# Designing a nanobody against a STAS/SEC14 domain protein

The site on this STAS/SEC14 domain-containing protein from Bacteroidota is a helical surface that mixes charged side chains with leucine, isoleucine and aromatic rings. A binder has to cover the nonpolar patches without stranding the polar groups between them. All structures and binding changes described here are computational predictions, not observations.

Target: MKTVFEEDYLICHFDEESKVLHHIWKDKAKGDNFRKGLLKVYDTYIALKKDHPGLHWLADTRKLSVLPLADQQWLDDTWNELLFVQAGVKTHAVIIGDDAFAKYAMEKFKNTMNKRYASQQIKLETFVDEREAYDWFKKLNREG

Starting nanobody: EVQLVESGGGLVQAGGSLRLSCVASGIDLEFSALAWYRQPPGNERDWVATIGIYNENYADSVKGRFTVSRDNAKNTLYLQMNSLEPEDTATYYCWDPQRAIWGQGTLVTVSS

Backbone model:
């Protein structure tokens, strides 16, 4: 695993062995940094995918603050298109906090994505720890 | 206040080429992601190409025929379109994904 970039609000690693692009939100992620950070991970994914087909996407959101409504709408209207259509991410995991609100919000996200992107056969999963997410990706790598 | 202004659209014969421009103001293009979309008559907008800070990405339907590029000194995004087909007929839009801001569009018509 190597760090491909770091900001005061976001760190991004590439794990070549597991084929995972892994970004981790820090507690300073707010305002414009959220969208800029995601667009930077997008750019990194495009670069790495050229040499690593089947590259997995892992987001650790455990330290990410509750997002303003405008950013939630941006995720839904803009970001998901960038991620699943433009970048062509097929395998996506999110590490969430072990609390009821985080689990509820992520379940709604998964239901919306299953409806909207059903034809792309995207695999979306959530986990409460990093080990579980990596075990899932290792399983996918063996199957594909 | 971000503004995106497209130009360069027009009528072109199948097999021809055309270059579209998108002049950006209010953003530093060198450190931004920008995209081209197109809307064929009577259809939804379709993604064409995105240029990030370091990398370009293309829809499958245009790979090998279209090239996205930028000129940071002119704060201008380009779309070079080669081997045009009638199916490429659309209004082409420049788009800032971070701010969700669209340009006004420029019409490209490809005749047989």
């Amino acid at each position: 695993m190597k760090t491909v970039f770091e900001e005061d609000y976001l760190i991004c690693h590439f794990d070549e062995e597991s084929k995972v692009l892994h970004h981790i939100w820090k507690d300073k992620a707010k305002g414009d940094n959220f969208r800029k950070g995601l667009l930077k991970v997008y750019d990194t994914y495009i670069a790495l995918k050229k040499d690593h087909p089947g590259l997995h996407w892992l987001a650790d959101t455990r330290k990410l603050s509750v997002l303003p409504l405008a950013d939630q709408q941006w995720l839904d209207d803009t970001w998901n298109e960038l991620l699943f259509v433009q970048a062509g991410v097929k395998t996506h995991a999110v590490i969430i906090g072990d609390d009821a609100f985080a689990k509820y919000a992520m379940e709604k996200f998964k239901n919306t994505m299953n409806k909207r992107y059903a034809s792309q056969q995207i695999k979306l999963e959530t986990f409460v720890d990093e080990r579980e997410a990596y075990d899932w990706f290792k399983k996918l790598n063996r199957e594909g | 206040e971000v503004q995106l202004v497209e130009s360069g659209g027009g009528l072109v014969q199948a097999g021809g080429s055309l270059r579209l421009s998108c002049v950006a103001s209010g953003i530093d293009l060198e450190f931004s992601a920008l995209a081209w979309y197109r809307q064929p008559p009577g259809n939804e907008r379709d993604w064409v190409a995105t240029i990030g800070i370091y990398n370009e990405n293309y829809a499958d339907s245009v790979k090998g025929r279209f090239t996205v590029s930028r000129d940071n000194a002119k704060n201008t995004l380009y779309l070079q379109m080669n081997s045009l087909e009638p199916e490429d007929t659309a209004t082409y839009y420049c788009w800032d994904p971070q701010r969700a801001i669209w340009g006004q569009g420029t019409l490209v018509t490809v005749s047989s």

Numbering is sequential along each chain, not by an antibody scheme. Each trial alters the best binder so far, called the reference, and is compared with it.

Initially, the binder's CDR2 gathers around target D43 and I46, while its CDR3 lies against target R35, L39, W74 and T78. Framework residues Y37 and W47 hydrogen-bond to target Q86.

## Trial 1

T50->Q with N55->Y leaves a much weaker predicted binder. In the reference, both are in CDR2: T50 rests on target Y42 and hydrogen-bonds to Q86, while N55 hydrogen-bonds to target D43 and lies against I46 and A47. The variant has no reliable modelled complex. Either larger side chain could crowd the interface.

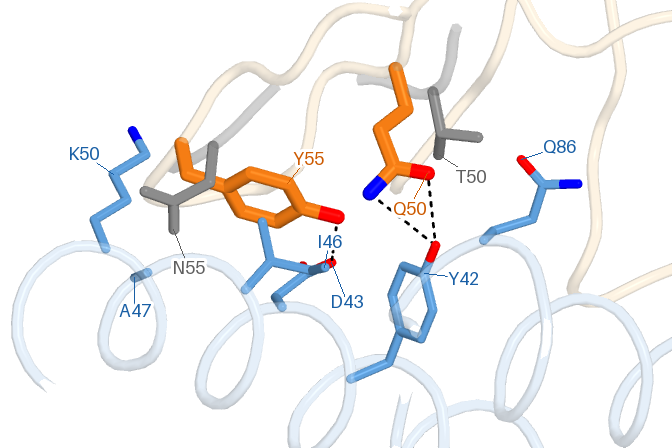
T50->Q and N55->Y near target Y42, D43, I46 and Q86, with old side chains gray, new ones orange and target residues blue. Here and below, any dashes link polar atoms that lie close in one sampled model; only those that persist from model to model count as bonds in the text.

## Trial 2

T50->Y with Y54->L is predicted to be strongly affinity-reducing. Binder Y54 ordinarily lies against target D43 and bonds to it through the backbone, which leucine could also do. No dependable pose emerges, but the second failure involving a larger residue at 50 suggests limited room there.

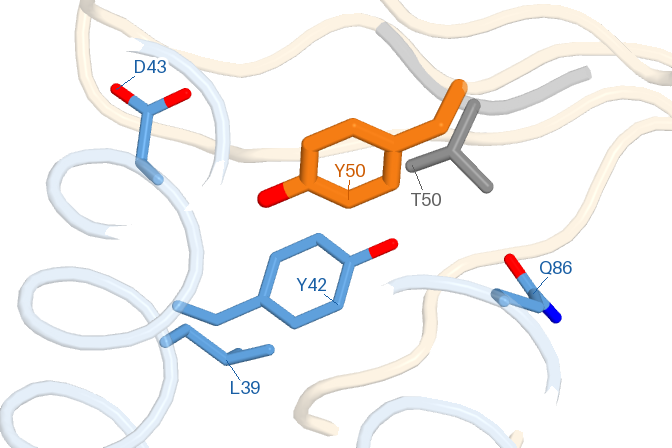
T50->Y near target L39, Y42, D43 and Q86.

## Trial 3

Following N57->Q, predicted binding falls sharply. Binder N57, in CDR2, touches target I46 and hydrogen-bonds to the backbone of Q86. Glutamine keeps the amide but adds a methylene, and the complex becomes uncertain, so reach probably matters here.

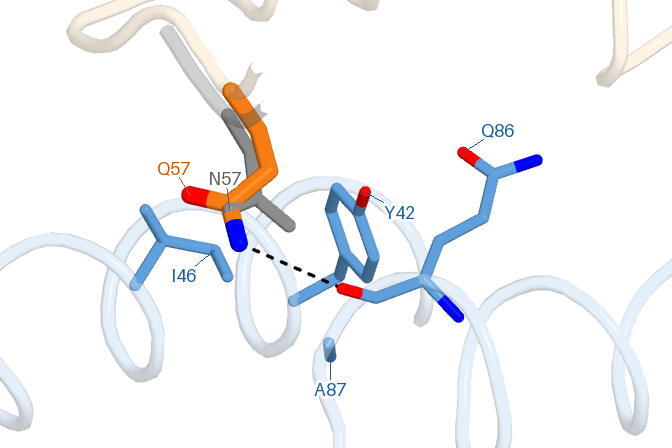
N57->Q near target Y42, I46, Q86 and A87.

## Trial 4

N55->Y with R99->W gives a far weaker predicted binder, with no convincing pose. R99, in CDR3, only grazes target R35, whereas N55 is closely tied to target D43. The tyrosine, shared with trial 1, is the likelier cause, though it is not isolated.

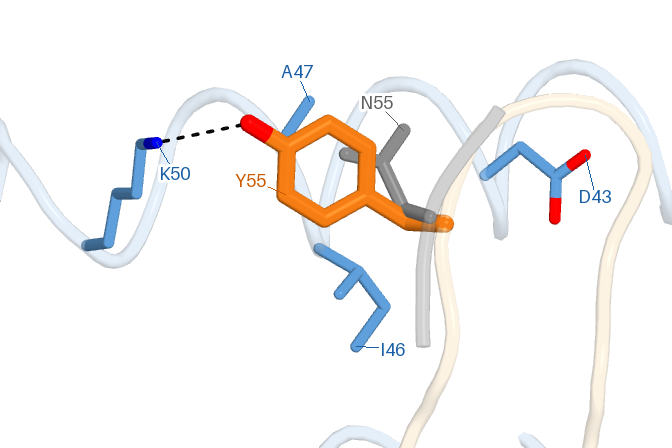
N55->Y near target D43, I46, A47 and K50.

## Trial 5

N55->L is computed to be strongly affinity-reducing, and the binder cannot be placed reliably. Leucine is close to asparagine in size and might suit target I46 and A47, but its side chain cannot hydrogen-bond to D43. Made alone, this substitution suggests that position 55 needs polarity.

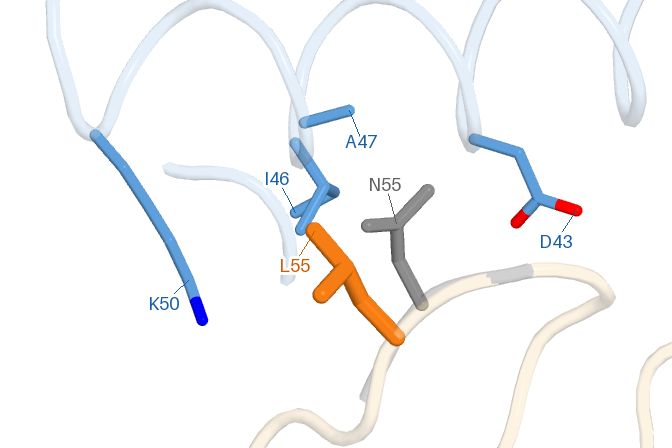
N55->L near target D43, I46, A47 and K50.

## Trial 6

Following Q98->P, modelled binding is greatly reduced. Binder Q98, in CDR3, lies along target R35 and L39, with a backbone hydrogen bond to R35. Proline lacks a backbone NH and would stiffen the loop directly after P97. Either effect could explain why no clear pose remains.

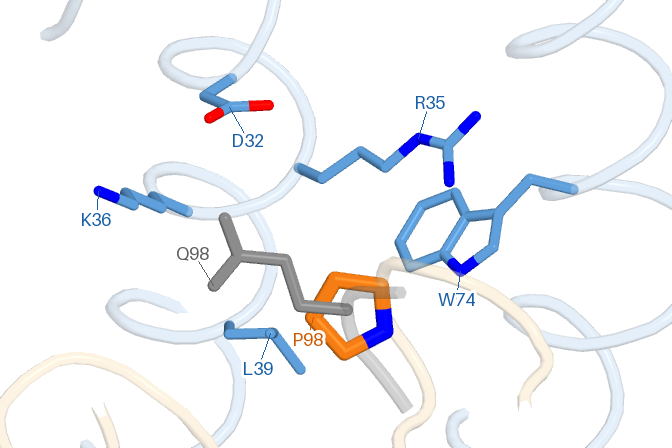
Q98->P near target R35, K36, L39 and W74.

## Trial 7

Y54->R with P97->M leaves a much weaker predicted binder. Binder P97 sits against target L39 and makes a backbone hydrogen bond to W74. Methionine may loosen that turn, and arginine at 54 offers no evident rescue despite the nearby acidic D43. With the pose unresolved, neither can be singled out.

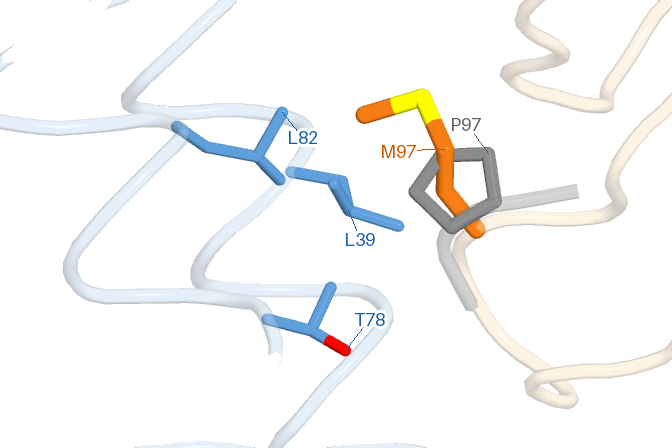
P97->M near target L39, T78 and L82.

## Trial 8

N57->M is predicted to be strongly affinity-reducing, again without a trustworthy complex. Methionine could contact target I46 but gives up the amide that suits the Q86 backbone. Together with trial 3, this suggests that longer side chains fit poorly here, polar or not.

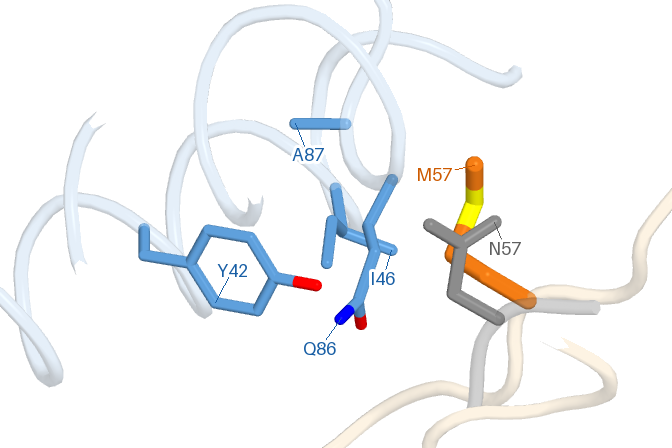
N57->M near target Y42, I46, Q86 and A87.

## Trial 9

Following F31->G and G52->Y, predicted binding is enhanced, and both enter the reference. In CDR2, G52 only brushes target D43, while tyrosine lies across L39 and D43. Binder N55 gains a hydrogen bond to target K50, and I53 loses its backbone bond to D43.

The added packing is a plausible benefit. Position 31, in CDR1, has no persistent target contact before or after, but it could influence loop shape, so the credit stays with the pair.

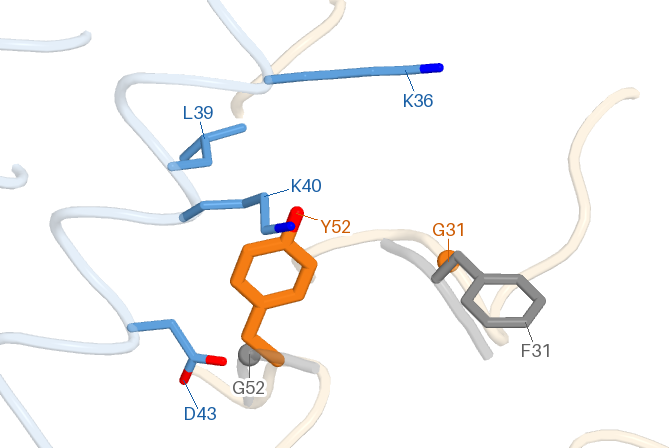
G52->Y and F31->G, shown with target K36, L39, K40 and D43.

## Trial 10

N55->S with Q98->L makes a stronger predicted binder, which becomes the reference. Serine gives up contacts with target K50 and A47, but still hydrogen-bonds to D43 and touches I46. Leucine keeps the backbone bond to target R35 and extends packing from K36 and L39 to R35.

Arginine and lysine have long hydrocarbon stems, which may suit leucine. The gain cannot be divided between the two substitutions.

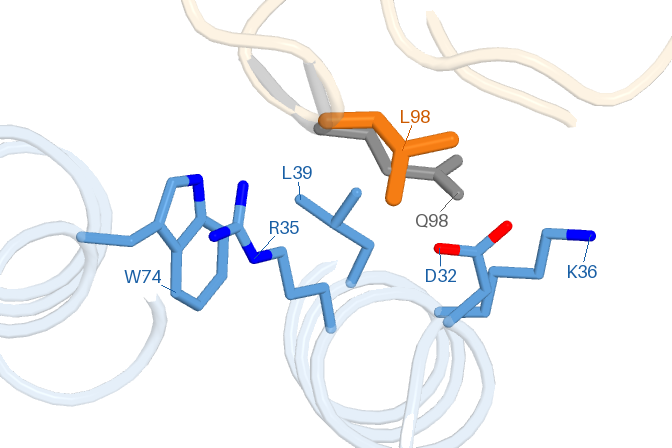
Q98->L near target R35, K36, L39 and W74.

## Trial 11

S55->D with P97->V is predicted to be affinity-reducing, so the reference stands. Aspartate forms a salt bridge with target K50 and touches A47, but replaces serine's side-chain bond to D43 with a close approach of like charges. Valine keeps the backbone bond to target W74 and reaches L82, while binder N57 gains a bond to target Y42. Repulsion from D43 may outweigh these gains, although losing proline's rigidity could also contribute.

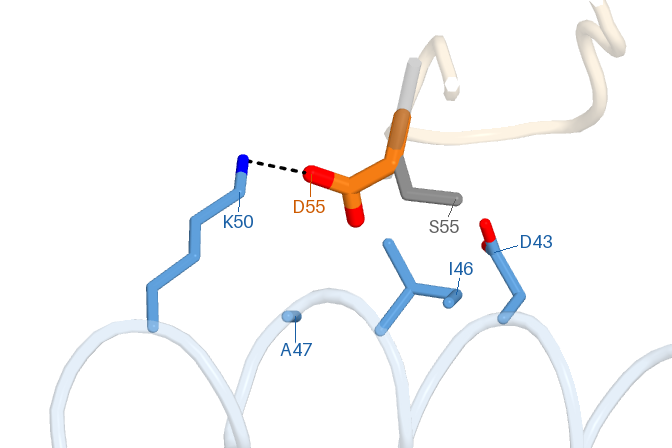
S55->D near target D43, I46, A47 and K50.

## Trial 12

Following S55->F and L98->E, computed binding drops steeply. Phenylalanine touches only target A47, and both it and binder Y54 lose their hold on D43. Glutamate keeps leucine's contacts and adds a salt bridge to target K36 and a backbone bond to W74, though binder R99 now sits near the like-charged K36. Disruption around D43 seems the main cost, consistent with trial 5.

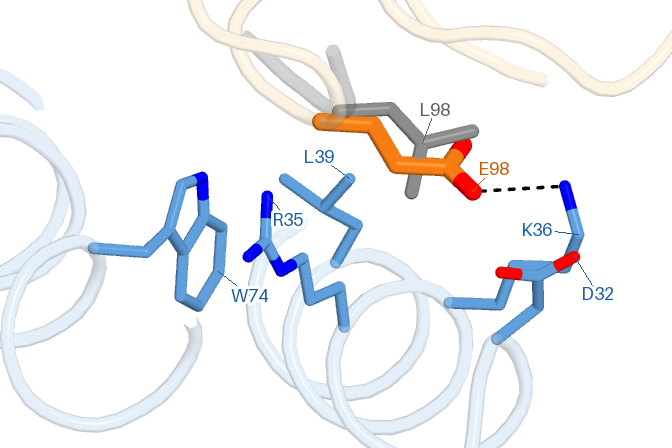
L98->E near target R35, K36, L39 and W74.

## Trial 13

I53->T yields a stronger predicted binder and is carried forward. This CDR2 position makes a backbone hydrogen bond to target D43 both in the current reference and with threonine. The new bonds arise elsewhere, from binder Y37 to target E81 and from binder N57 to target Y42. The smaller, polar residue may let the binder settle differently, but its own contacts do not explain the gain.

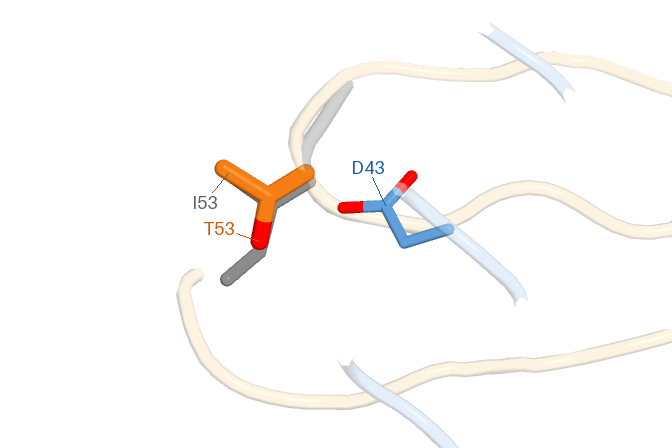
I53->T near target D43.

## Trial 14

E30->D with Y52->G is predicted to be about affinity-neutral, and the reference is retained. Position 30, in CDR1, has no lasting target contact in either form. Glycine surrenders the tyrosine's packing on target L39 and D43, while binder S55 picks up A47. Unless something compensates, the ring matters less than trial 9 suggests.

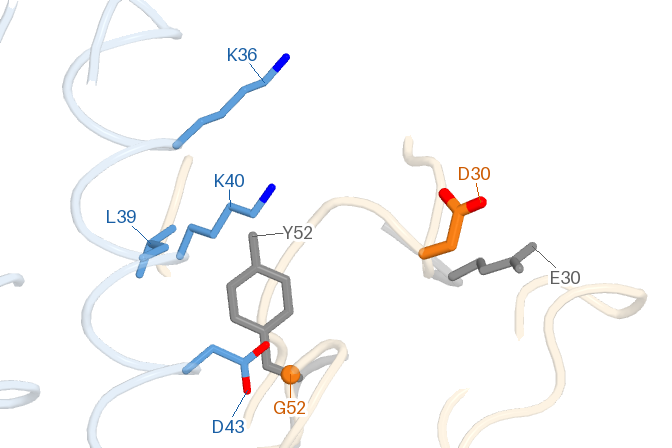
Y52->G and E30->D, shown with target K36, L39, K40 and D43.

## Trial 15

Following Y52->W and S55->Y, predicted binding is greatly reduced, with no credible pose. Tryptophan enlarges the ring that lies on target L39 and D43, and tyrosine replaces the compact serine bonded to D43. Every variant with an aromatic residue at 55 fares badly, so this says little about tryptophan at 52.

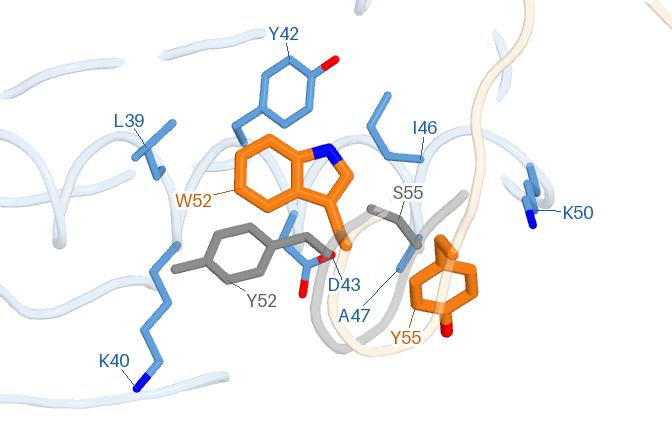
Y52->W and S55->Y near target L39, D43, I46 and A47.

## What the predictions favor

The best design comes from trial 13 and carries F31->G, G52->Y, I53->T, N55->S and Q98->L. Its interface is modelled with confidence, and its predicted binding is far better than that of the starting nanobody.

Final nanobody: EVQLVESGGGLVQAGGSLRLSCVASGIDLEGSALAWYRQPPGNERDWVATIYTYSENYADSVKGRFTVSRDNAKNTLYLQMNSLEPEDTATYYCWDPLRAIWGQGTLVTVSS

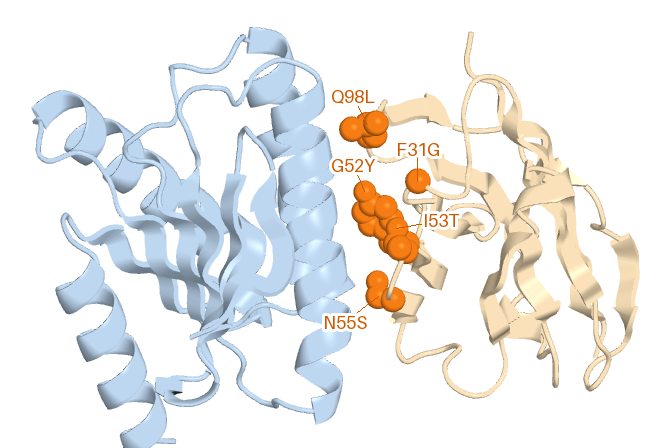
The final complex, with the target pale blue, the binder pale orange and side chains that differ from the start as orange spheres.

The predictions favor a CDR2 that surrounds target D43 with hydrogen bonds from the backbone of binder residues 53 to 55 and from a small, neutral, polar side chain at 55. Serine or asparagine fits there, and threonine is preferred to isoleucine at 53. Tyrosine at 52 covers target L39 but appears dispensable.

Around target Y42, E81 and Q86, the favored binder keeps compact, polar T50 and N57 alongside framework Y37 and W47. In CDR3, it keeps W95 on target T78, P97 by L39 and W74, and leucine at 98 along R35, K36 and L39. The framework pair and W95 are never varied, so their support comes from contacts alone.

The clearest things to avoid are leucine at 55, longer side chains at 57 and proline at 98. Paired substitutions also argue against aromatic or acidic residues at 55, bulk at 50 and replacing P97. A new salt bridge to a flanking target lysine does not appear to repay disturbing the hydrogen bonds around D43.